# Substitutions at the interface of an antibody Fv and a bacterial DUF5678 protein

## The starting design

The target is a bacterial DUF5678 domain-containing protein, or possibly one domain of it: MSPHELIERAEETYRGVYQGALKDELERTAWGKFLIINVDTGEHLLADTRAEALRQFRARFPYAPSYVLRVGVLPVVA

The starting binder is an antibody Fv: VH: QVQLVQSGAEVKKPGASVKVSCKVSGYDADDYDIHWVRQAPGKGLEWMGGFNPFQGEIIYAQKFQGRVTMTEDTSTDTAYMELSSLRSEDTAVYYCATAPINVIKGGWLGPWGQGTLVTVSS VL: QSVVTQPPSVSAAPGQKVTISCSGSSSNKGIYGVSWYQQLPGTAPKLLIYDVSKRPSGIPDRFSGSKSGTSATLGITGLQTGDEADYYCGTLDDNSWELVFGGGTKLTVL

The predicted pose of the binder on its target:
Amino acid sequence: MSPHELIERAEETYRGVYQGALKDELERTAWGKFLIINVDTGEHLLADTRAEALRQFRARFPYAPSYVLRVGVLPVVA
Amino acid sequence: QVQLVQSGAEVKKPGASVKVSCKVSGYDADDYDIHWVRQAPGKGLEWMGGFNPFQGEIIYAQKFQGRVTMTEDTSTDTAYMELSSLRSEDTAVYYCATAPINVIKGGWLGPWGQGTLVTVSS
Amino acid sequence: QSVVTQPPSVSAAPGQKVTISCSGSSSNKGIYGVSWYQQLPGTAPKLLIYDVSKRPSGIPDRFSGSKSGTSATLGITGLQTGDEADYYCGTLDDNSWELVFGGGTKLTVL
């Protein structure tokens, strides 16, 4: 799978997971925490730090690509 | 706002190593990744490496694989790029630049540090 | 070697419009997430356009971006002498995770 194909799949998985009631619940209860999503399956984890999210993710999904975001925090492009 | 302040210019002999620092302020370290880009005098931009969020690791450009190491000290919000076995063609301005962690569609870089001139001469 | 190609130079008079192309090689299926950078003489590069057509805050709307097929275009309208700079496109290589820059385009405002 090429990088562009993986990125497009990650977008699709992210939109499928981080939407609707889950998005609303996470933004209410876990604002500022890190959500890490298995790009292959849509399974996801929460952690207080990015490093912890990656560590837990690798333990559970040693070969899957990940997508990480910070709940409720918009990316800064300046 | 976001600022990247790099260490000062360096003069090195062939075979030596150089370690350039990049201190970031105005960002939480968990919200960005640092990439390194160099520019030889009169030449274009050349990406050296940076953290790849999809792979969860630092990716080095193949040209520099084995000679470059990129590290971070989160206690001081400082990133480091070390280039070993220097040659005259490594004479360049070395830049650090930020990439937000939520960037899905491929890398873009900004803000940038002011640049660090490394001169390699015998 | 760069997998994207830019013209080495372009020029136009103040007040005019100019475009700068960024063309992918045949090995890329398309320009993906193209970004554009302005480098004024003696300064660090500055992000002008990201994700093909989006402007960071502080970048005036006379800078625009678009793409068609394997080619992306930076447009600059209302040219000013202060726009005289080198311009680089950047994209993610489809065969590796490497960020690739074009060779740069020198804009001269005459």

All structures and binding effects described here are computational predictions, not measurements. Binder residues are marked HC (heavy chain) or LC (light chain), unmarked residues belong to the target, and numbering is sequential along each chain shown.

The HC loops cover the target's strands and neighboring helices. HC D28 and HC D31 form salt bridges with R70, HC D33 pairs with R50, and HC F54 packs against I7 and A10 while sharing a backbone hydrogen bond with S66. CDR-H3 reaches Y67, L69 and P75. The LC meets the N-terminal helix at one end of the target chain and V77 and A78 at the other.

Each mutant is built from the incumbent, the best design so far, and compared with it.

## CDR-H3 and CDR-H2

HC N102L, in CDR-H3, is inferior by the score. The asparagine lies against L69 and P75, whereas leucine retains only P75. Despite the nonpolar neighbors, the bulkier side chain may fit poorly. A new salt bridge between LC K29 and E5 does not rescue the mutant, and the starting design remains the incumbent.

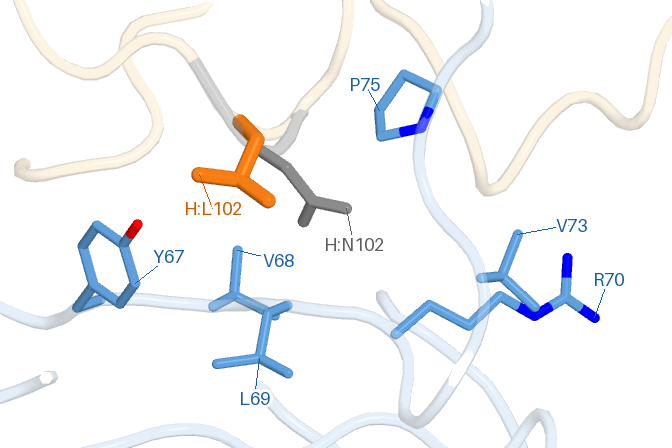
HC N102L near Y67, L69 and P75, with the old side chain gray, the new one orange and target residues blue. In every panel, a dashed line is a polar contact in that particular model; only those that persist from model to model count as bonds in the text.

HC G106D, further along the loop, leaves predicted binding about the same. Glycine only grazes I7, and aspartate finds no stable partner. Nearby, HC K105 gains contact with I7 as LC Y32 loses it, one of several shifts with no net benefit. The substitution is not kept.

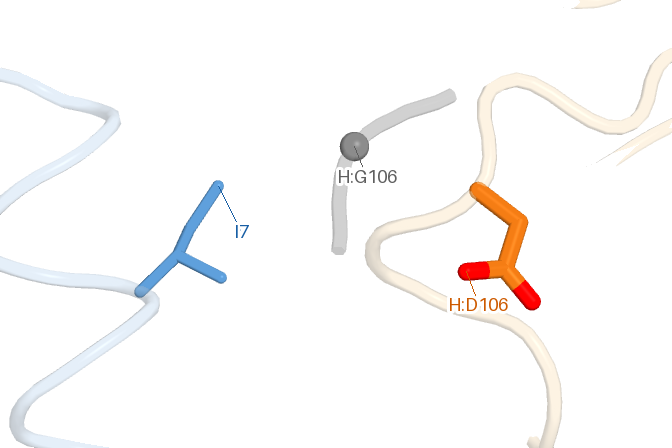
HC G106D with target residue I7.

The CDR-H2 mutant HC G56L is expected to be a stronger binder. Glycine hardly reaches L54 and R58, but leucine packs against L54, F57, R58 and S66, and its backbone hydrogen-bonds to R58. Covering this largely nonpolar patch probably outweighs the loss of contact between HC F51 and R50. This mutant becomes the incumbent.

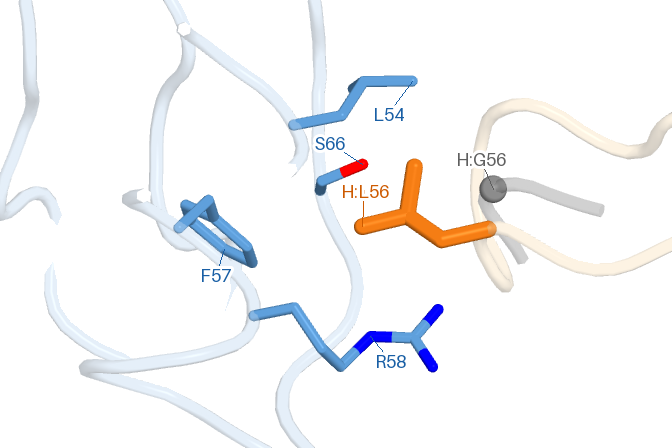
HC G56L among L54, F57, R58 and S66.

## Contacts across both chains

Combining HC Y32F in CDR-H1 with LC Y50I in the framework makes no appreciable difference to the score. HC position 32 loses its backbone hydrogen bond to R50, and LC I50 gives up the tyrosine's packing on V77. CDR-L2 also releases V77 and A78, while HC N102 gains Y67. The contacts with the target's tail may therefore contribute little, and neither substitution is retained.

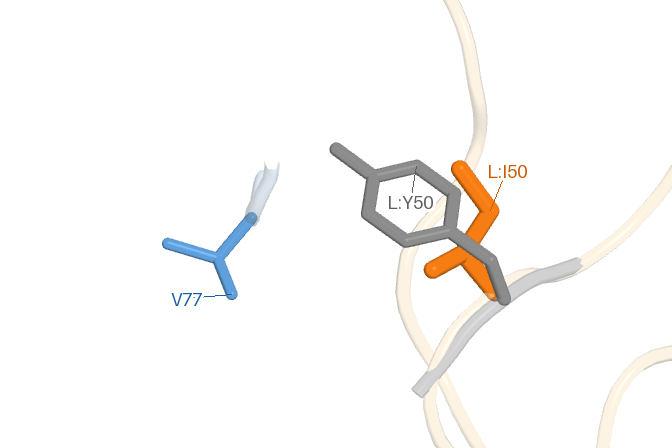
LC Y50I with target residue V77.

With HC N102G, the design is level with the incumbent and does not replace it. Packing on L69 and P75 gives way to faint contact with Y67, V68 and P75, and HC F51 regains R50. Since removing the side chain is tolerated, the earlier leucine result more likely reflects unsuitable bulk than lost packing.

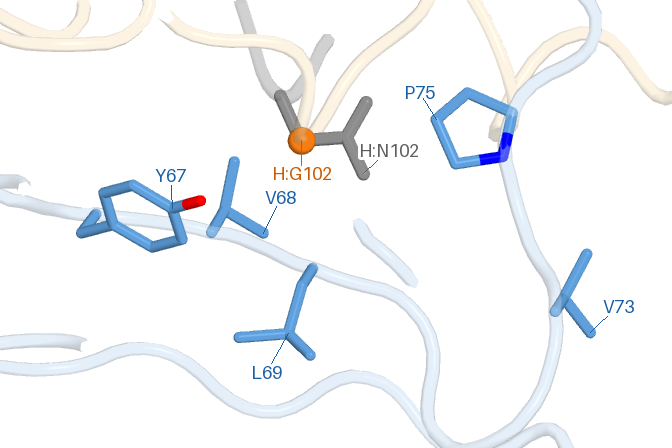
HC N102G near Y67, V68, L69, V73 and P75.

LC D93G, in CDR-L3, is likewise neutral by the score and is set aside. Both residues merely brush P3 and H4, so the carboxylate appears to do little at this interface.

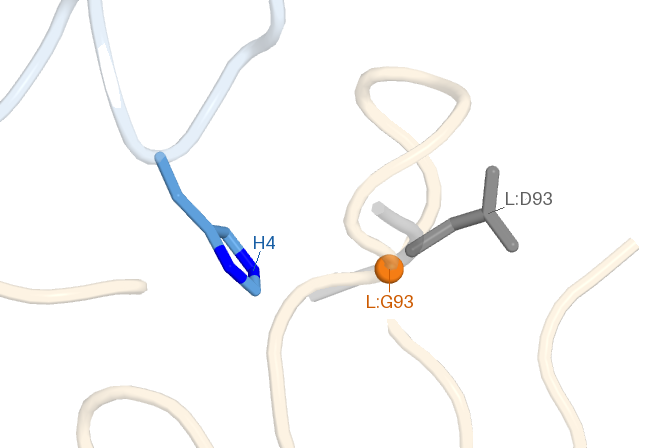
LC D93G beside H4.

Predicted binding is essentially unchanged by LC Y32F in CDR-L1. Phenylalanine preserves the packing on H4, I7 and E8 but lacks the hydroxyl that bonds to E8. Elsewhere, HC Y32 gains a hydrogen bond to the V76 backbone. The hydroxyl seems dispensable, although the incumbent keeps it.

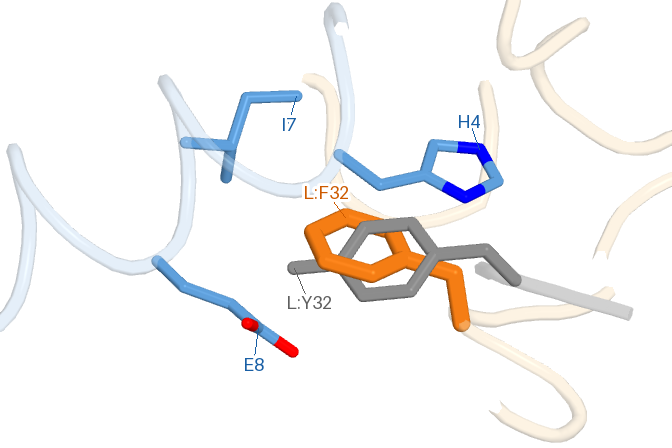
LC Y32F against H4, I7 and E8.

## The heavy-chain loops and the central strands

HC F51L, in CDR-H2, is expected to be a much weaker binder and is rejected. Phenylalanine packs on L54, while leucine makes only marginal contact with R50. The losses extend along the loop: HC P53 gives up its backbone hydrogen bond to S66, and HC L56 loses F57 and S66. New contacts with L6, Y14 and V73 do not compensate. The aromatic ring may hold CDR-H2 in position against the target.

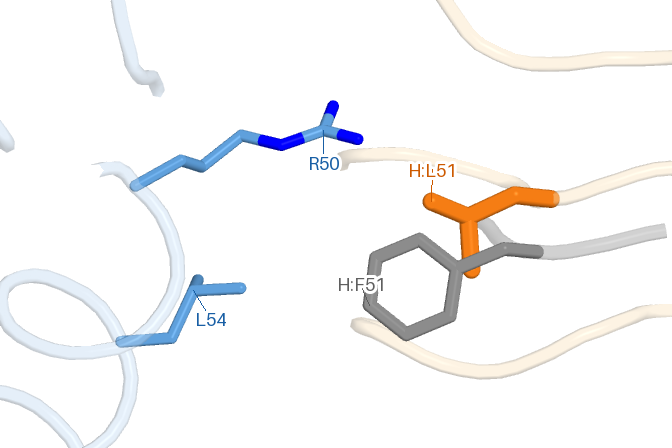
HC F51L with R50 and L54.

The double mutant HC D31S with HC N102K is inferior by the score, so the incumbent stands. Serine cannot maintain the CDR-H1 salt bridge to R70, and lysine trades L69 and P75 for Y67. A long side chain may be unwelcome at HC 102, and serine offers little in place of the salt bridge, but the two effects cannot be separated.

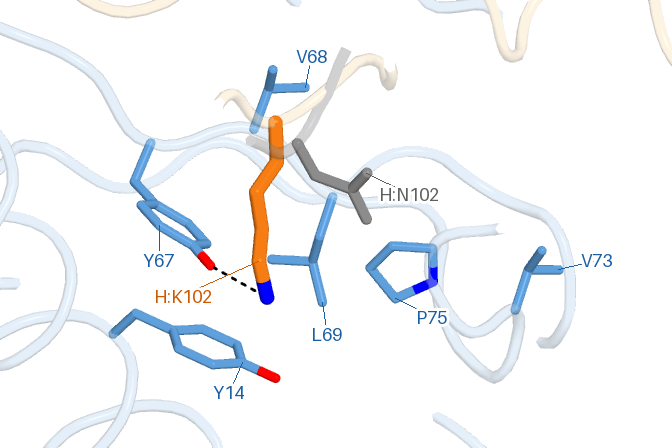
HC N102K near Y67, V68, L69 and P75.

Together, HC L56I and HC I104G give a design that is superior by the score. Isoleucine at HC 56 packs on the same four residues as leucine, though the backbone hydrogen bond to R58 disappears. At HC 104, in CDR-H3, slight contact with E11 becomes slight contact with I7. These contacts do not explain the gain, and neither substitution can be credited alone. Both are carried forward.

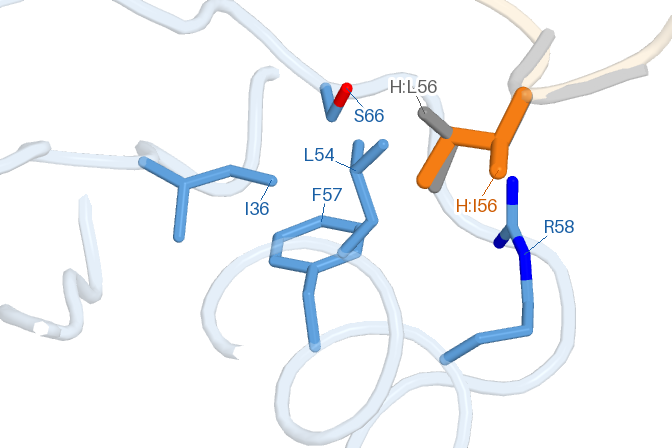
HC L56I with I36, L54, F57, R58 and S66.

A stronger binder is predicted for HC D31L. Leucine forfeits the salt bridge to R70 but still packs against that residue and adds F34 and P75. HC Y32 gains P75, HC F54 gains Y67 and HC N102 gains L74, while HC D28 loses its own bridge to R70 and two contacts with R50 lapse. Exposed ion pairs compete with water, so covering nonpolar surface may be worth more here, something serine could not do. The mutant takes over as incumbent.

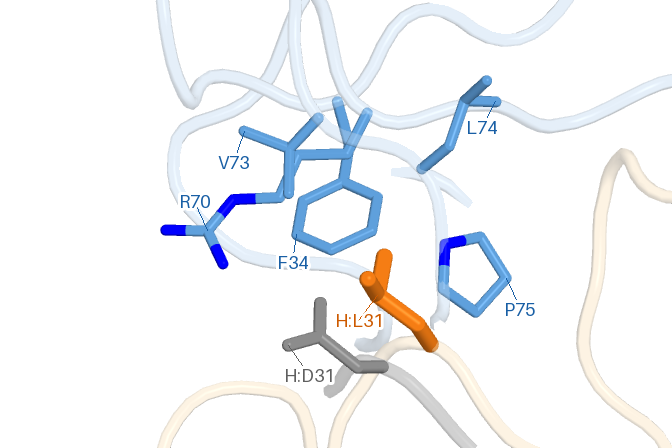
HC D31L near F34, R70, V73, L74 and P75.

## Around the N-terminal helix

LC L92H and LC W97I, introduced together in CDR-L3, are far inferior by the score. Histidine makes no lasting contact where leucine packed on P3 and H4. Isoleucine reaches only P3, whereas the broad tryptophan ring also covered L6 and I7. HC N102 additionally loses L74 and a hydrogen bond to Y67. Uncovering the helix's hydrophobic face is a plausible cause, though each substitution's share is unknown. Both are discarded.

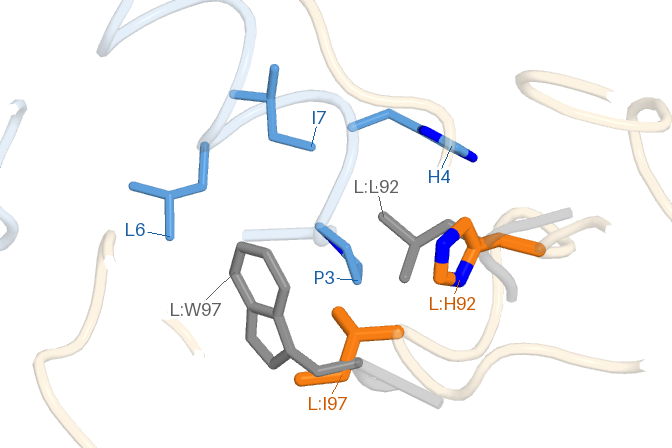
LC W97I and LC L92H with P3, H4, L6 and I7.

HC G104L is expected to weaken binding and is not adopted. Leucine, like glycine, scarcely contacts E11. Meanwhile, HC F54 loses Y67, and HC N102 loses both Y67 and L74. The added side chain may disturb how CDR-H3 sits without supplying packing of its own.

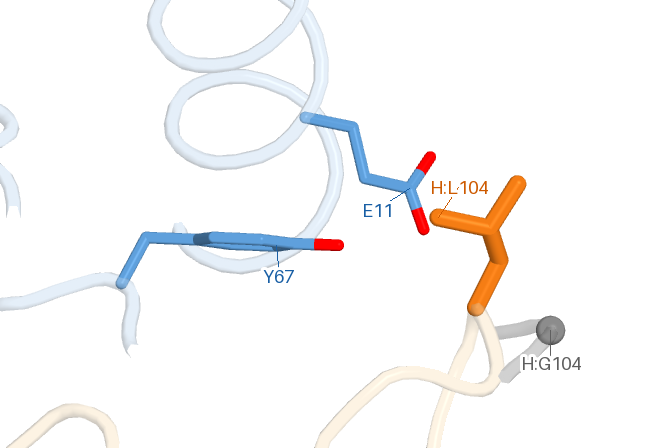
HC G104L near E11 and Y67.

At the next position, HC K105R is also inferior by the score. Lysine only skims I7, while arginine forms a salt bridge with E8, and HC D28 recovers its bridge to R70. However, the same Y67 and L74 contacts disappear as in the previous mutant. The ion pairs apparently do not repay that loss, and lysine stays.

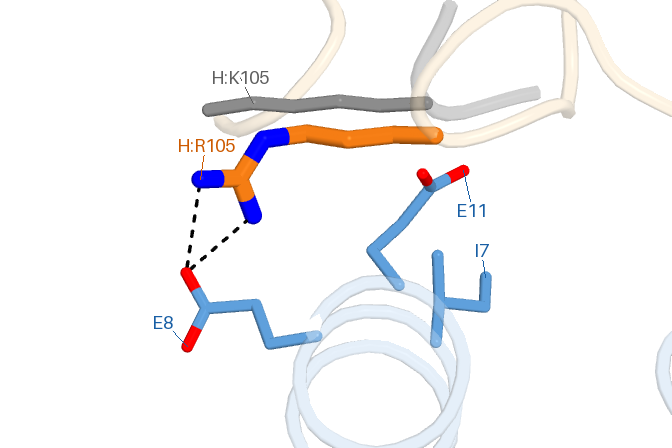
HC K105R with I7, E8 and E11.

The score is indifferent to LC I31L in CDR-L1, and the incumbent is unchanged. Neither side chain makes sustained contact with the target. HC N102 loses L74 here too, suggesting that this contact alone matters little.

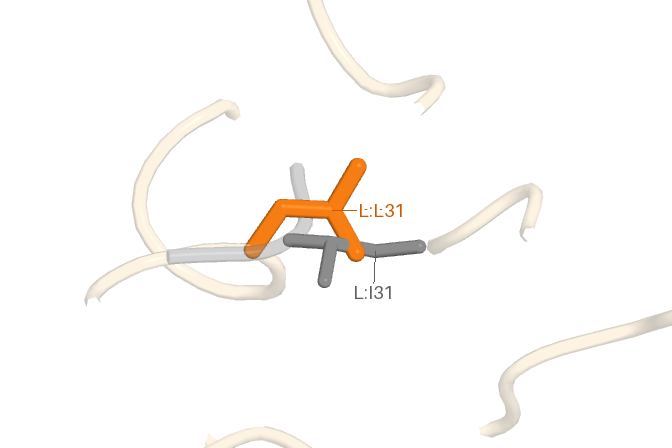
LC I31L, with no target residue close enough to be drawn.

HC G104Y yields a weaker predicted binder and is dropped. The ring makes only glancing contact with I7 and E11. Although HC D30 regains R50, both HC F54 and HC N102 again lose Y67. Aromatic and aliphatic replacements thus share a pattern, perhaps because glycine's small size or backbone flexibility lets the loop settle beside Y67.

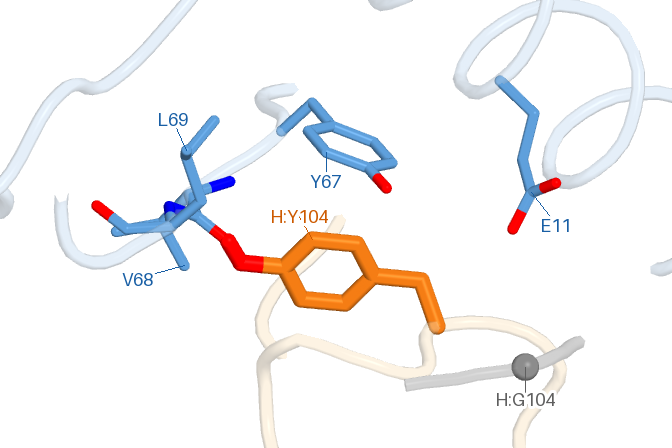
HC G104Y near E11, Y67, V68 and L69, with the old binder laid onto the new pose.

## CDR-H2 and CDR-L2

By the score, HC I56R is inferior to the incumbent. Arginine keeps the packing on L54, F57, R58 and S66 and adds hydrogen bonds involving R58, A64 and S66, but it puts a positive charge close to R58. HC F51 loses L54, HC F54 loses Y67, and HC Q55 loses its backbone bond to R58. Repulsion and a shifted loop probably outweigh the new bonds, so isoleucine is retained.

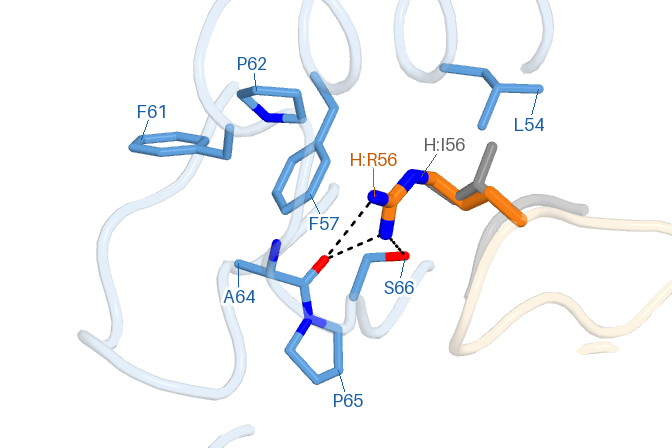
HC I56R near L54, F57, A64 and S66.

LC P56A, in CDR-L2, is expected to bind about as well as the incumbent and is not taken up. Alanine keeps A78 but loses V77, while HC P100 picks up V77 and LC L47 picks up A78. The tail seems able to exchange partners at little cost.

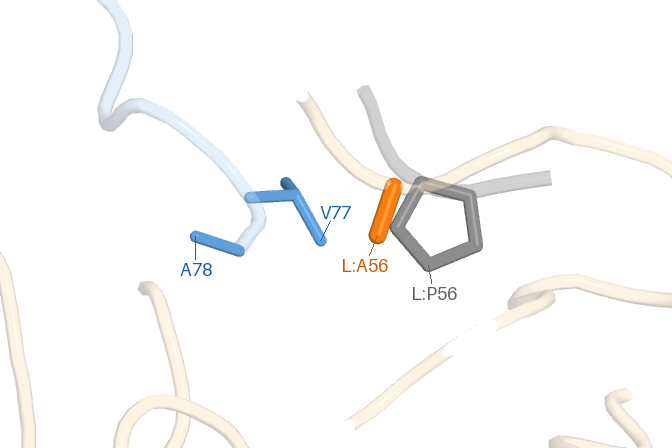
LC P56A beside V77 and A78.

## What the target wants from a binder

The best design overall carries HC D31L, HC G56I and HC I104G: VH: QVQLVQSGAEVKKPGASVKVSCKVSGYDADLYDIHWVRQAPGKGLEWMGGFNPFQIEIIYAQKFQGRVTMTEDTSTDTAYMELSSLRSEDTAVYYCATAPINVGKGGWLGPWGQGTLVTVSS VL: QSVVTQPPSVSAAPGQKVTISCSGSSSNKGIYGVSWYQQLPGTAPKLLIYDVSKRPSGIPDRFSGSKSGTSATLGITGLQTGDEADYYCGTLDDNSWELVFGGGTKLTVL

It is far superior to the starting design by the score, and its interface is predicted with confidence.

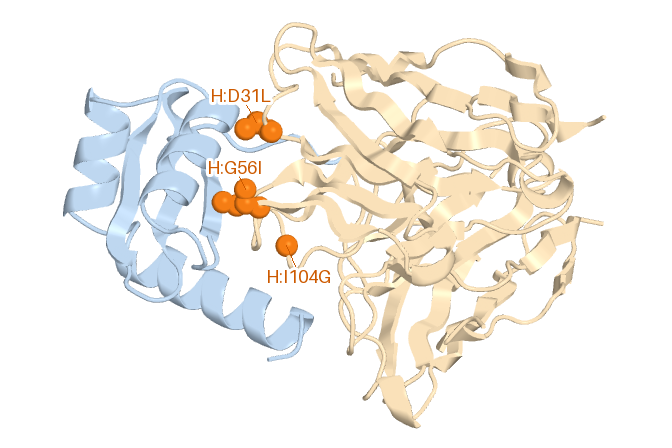
The whole final complex, with the target pale blue, the binder pale orange and the side chains that differ from the start as orange spheres.

The predictions favor hydrophobic coverage of three patches. The surface formed by L54, F57, R58 and S66 suits a branched aliphatic residue at HC 56, supported by the aromatic HC F51. The patch of F34, R70 and P75 prefers leucine to aspartate at HC 31. The N-terminal helix, at P3, H4, L6 and I7, is better served by LC L92 with LC W97 than by the histidine and isoleucine pair.

Around Y67, the predictions favor glycine at HC 104 and a compact residue at HC 102, with HC F54 packed on the target's ring. The salt bridge from HC D33 to R50 is present in both the starting and final designs, but its contribution is untested. Contacts with V77 and A78 appear more forgiving.

The changes to avoid are added bulk at HC 102 or HC 104, a positive charge beside R58, loss of the ring at HC 51, and reduced coverage of the N-terminal helix. In these models, extra salt bridges and hydrogen bonds do not make up for disrupted packing.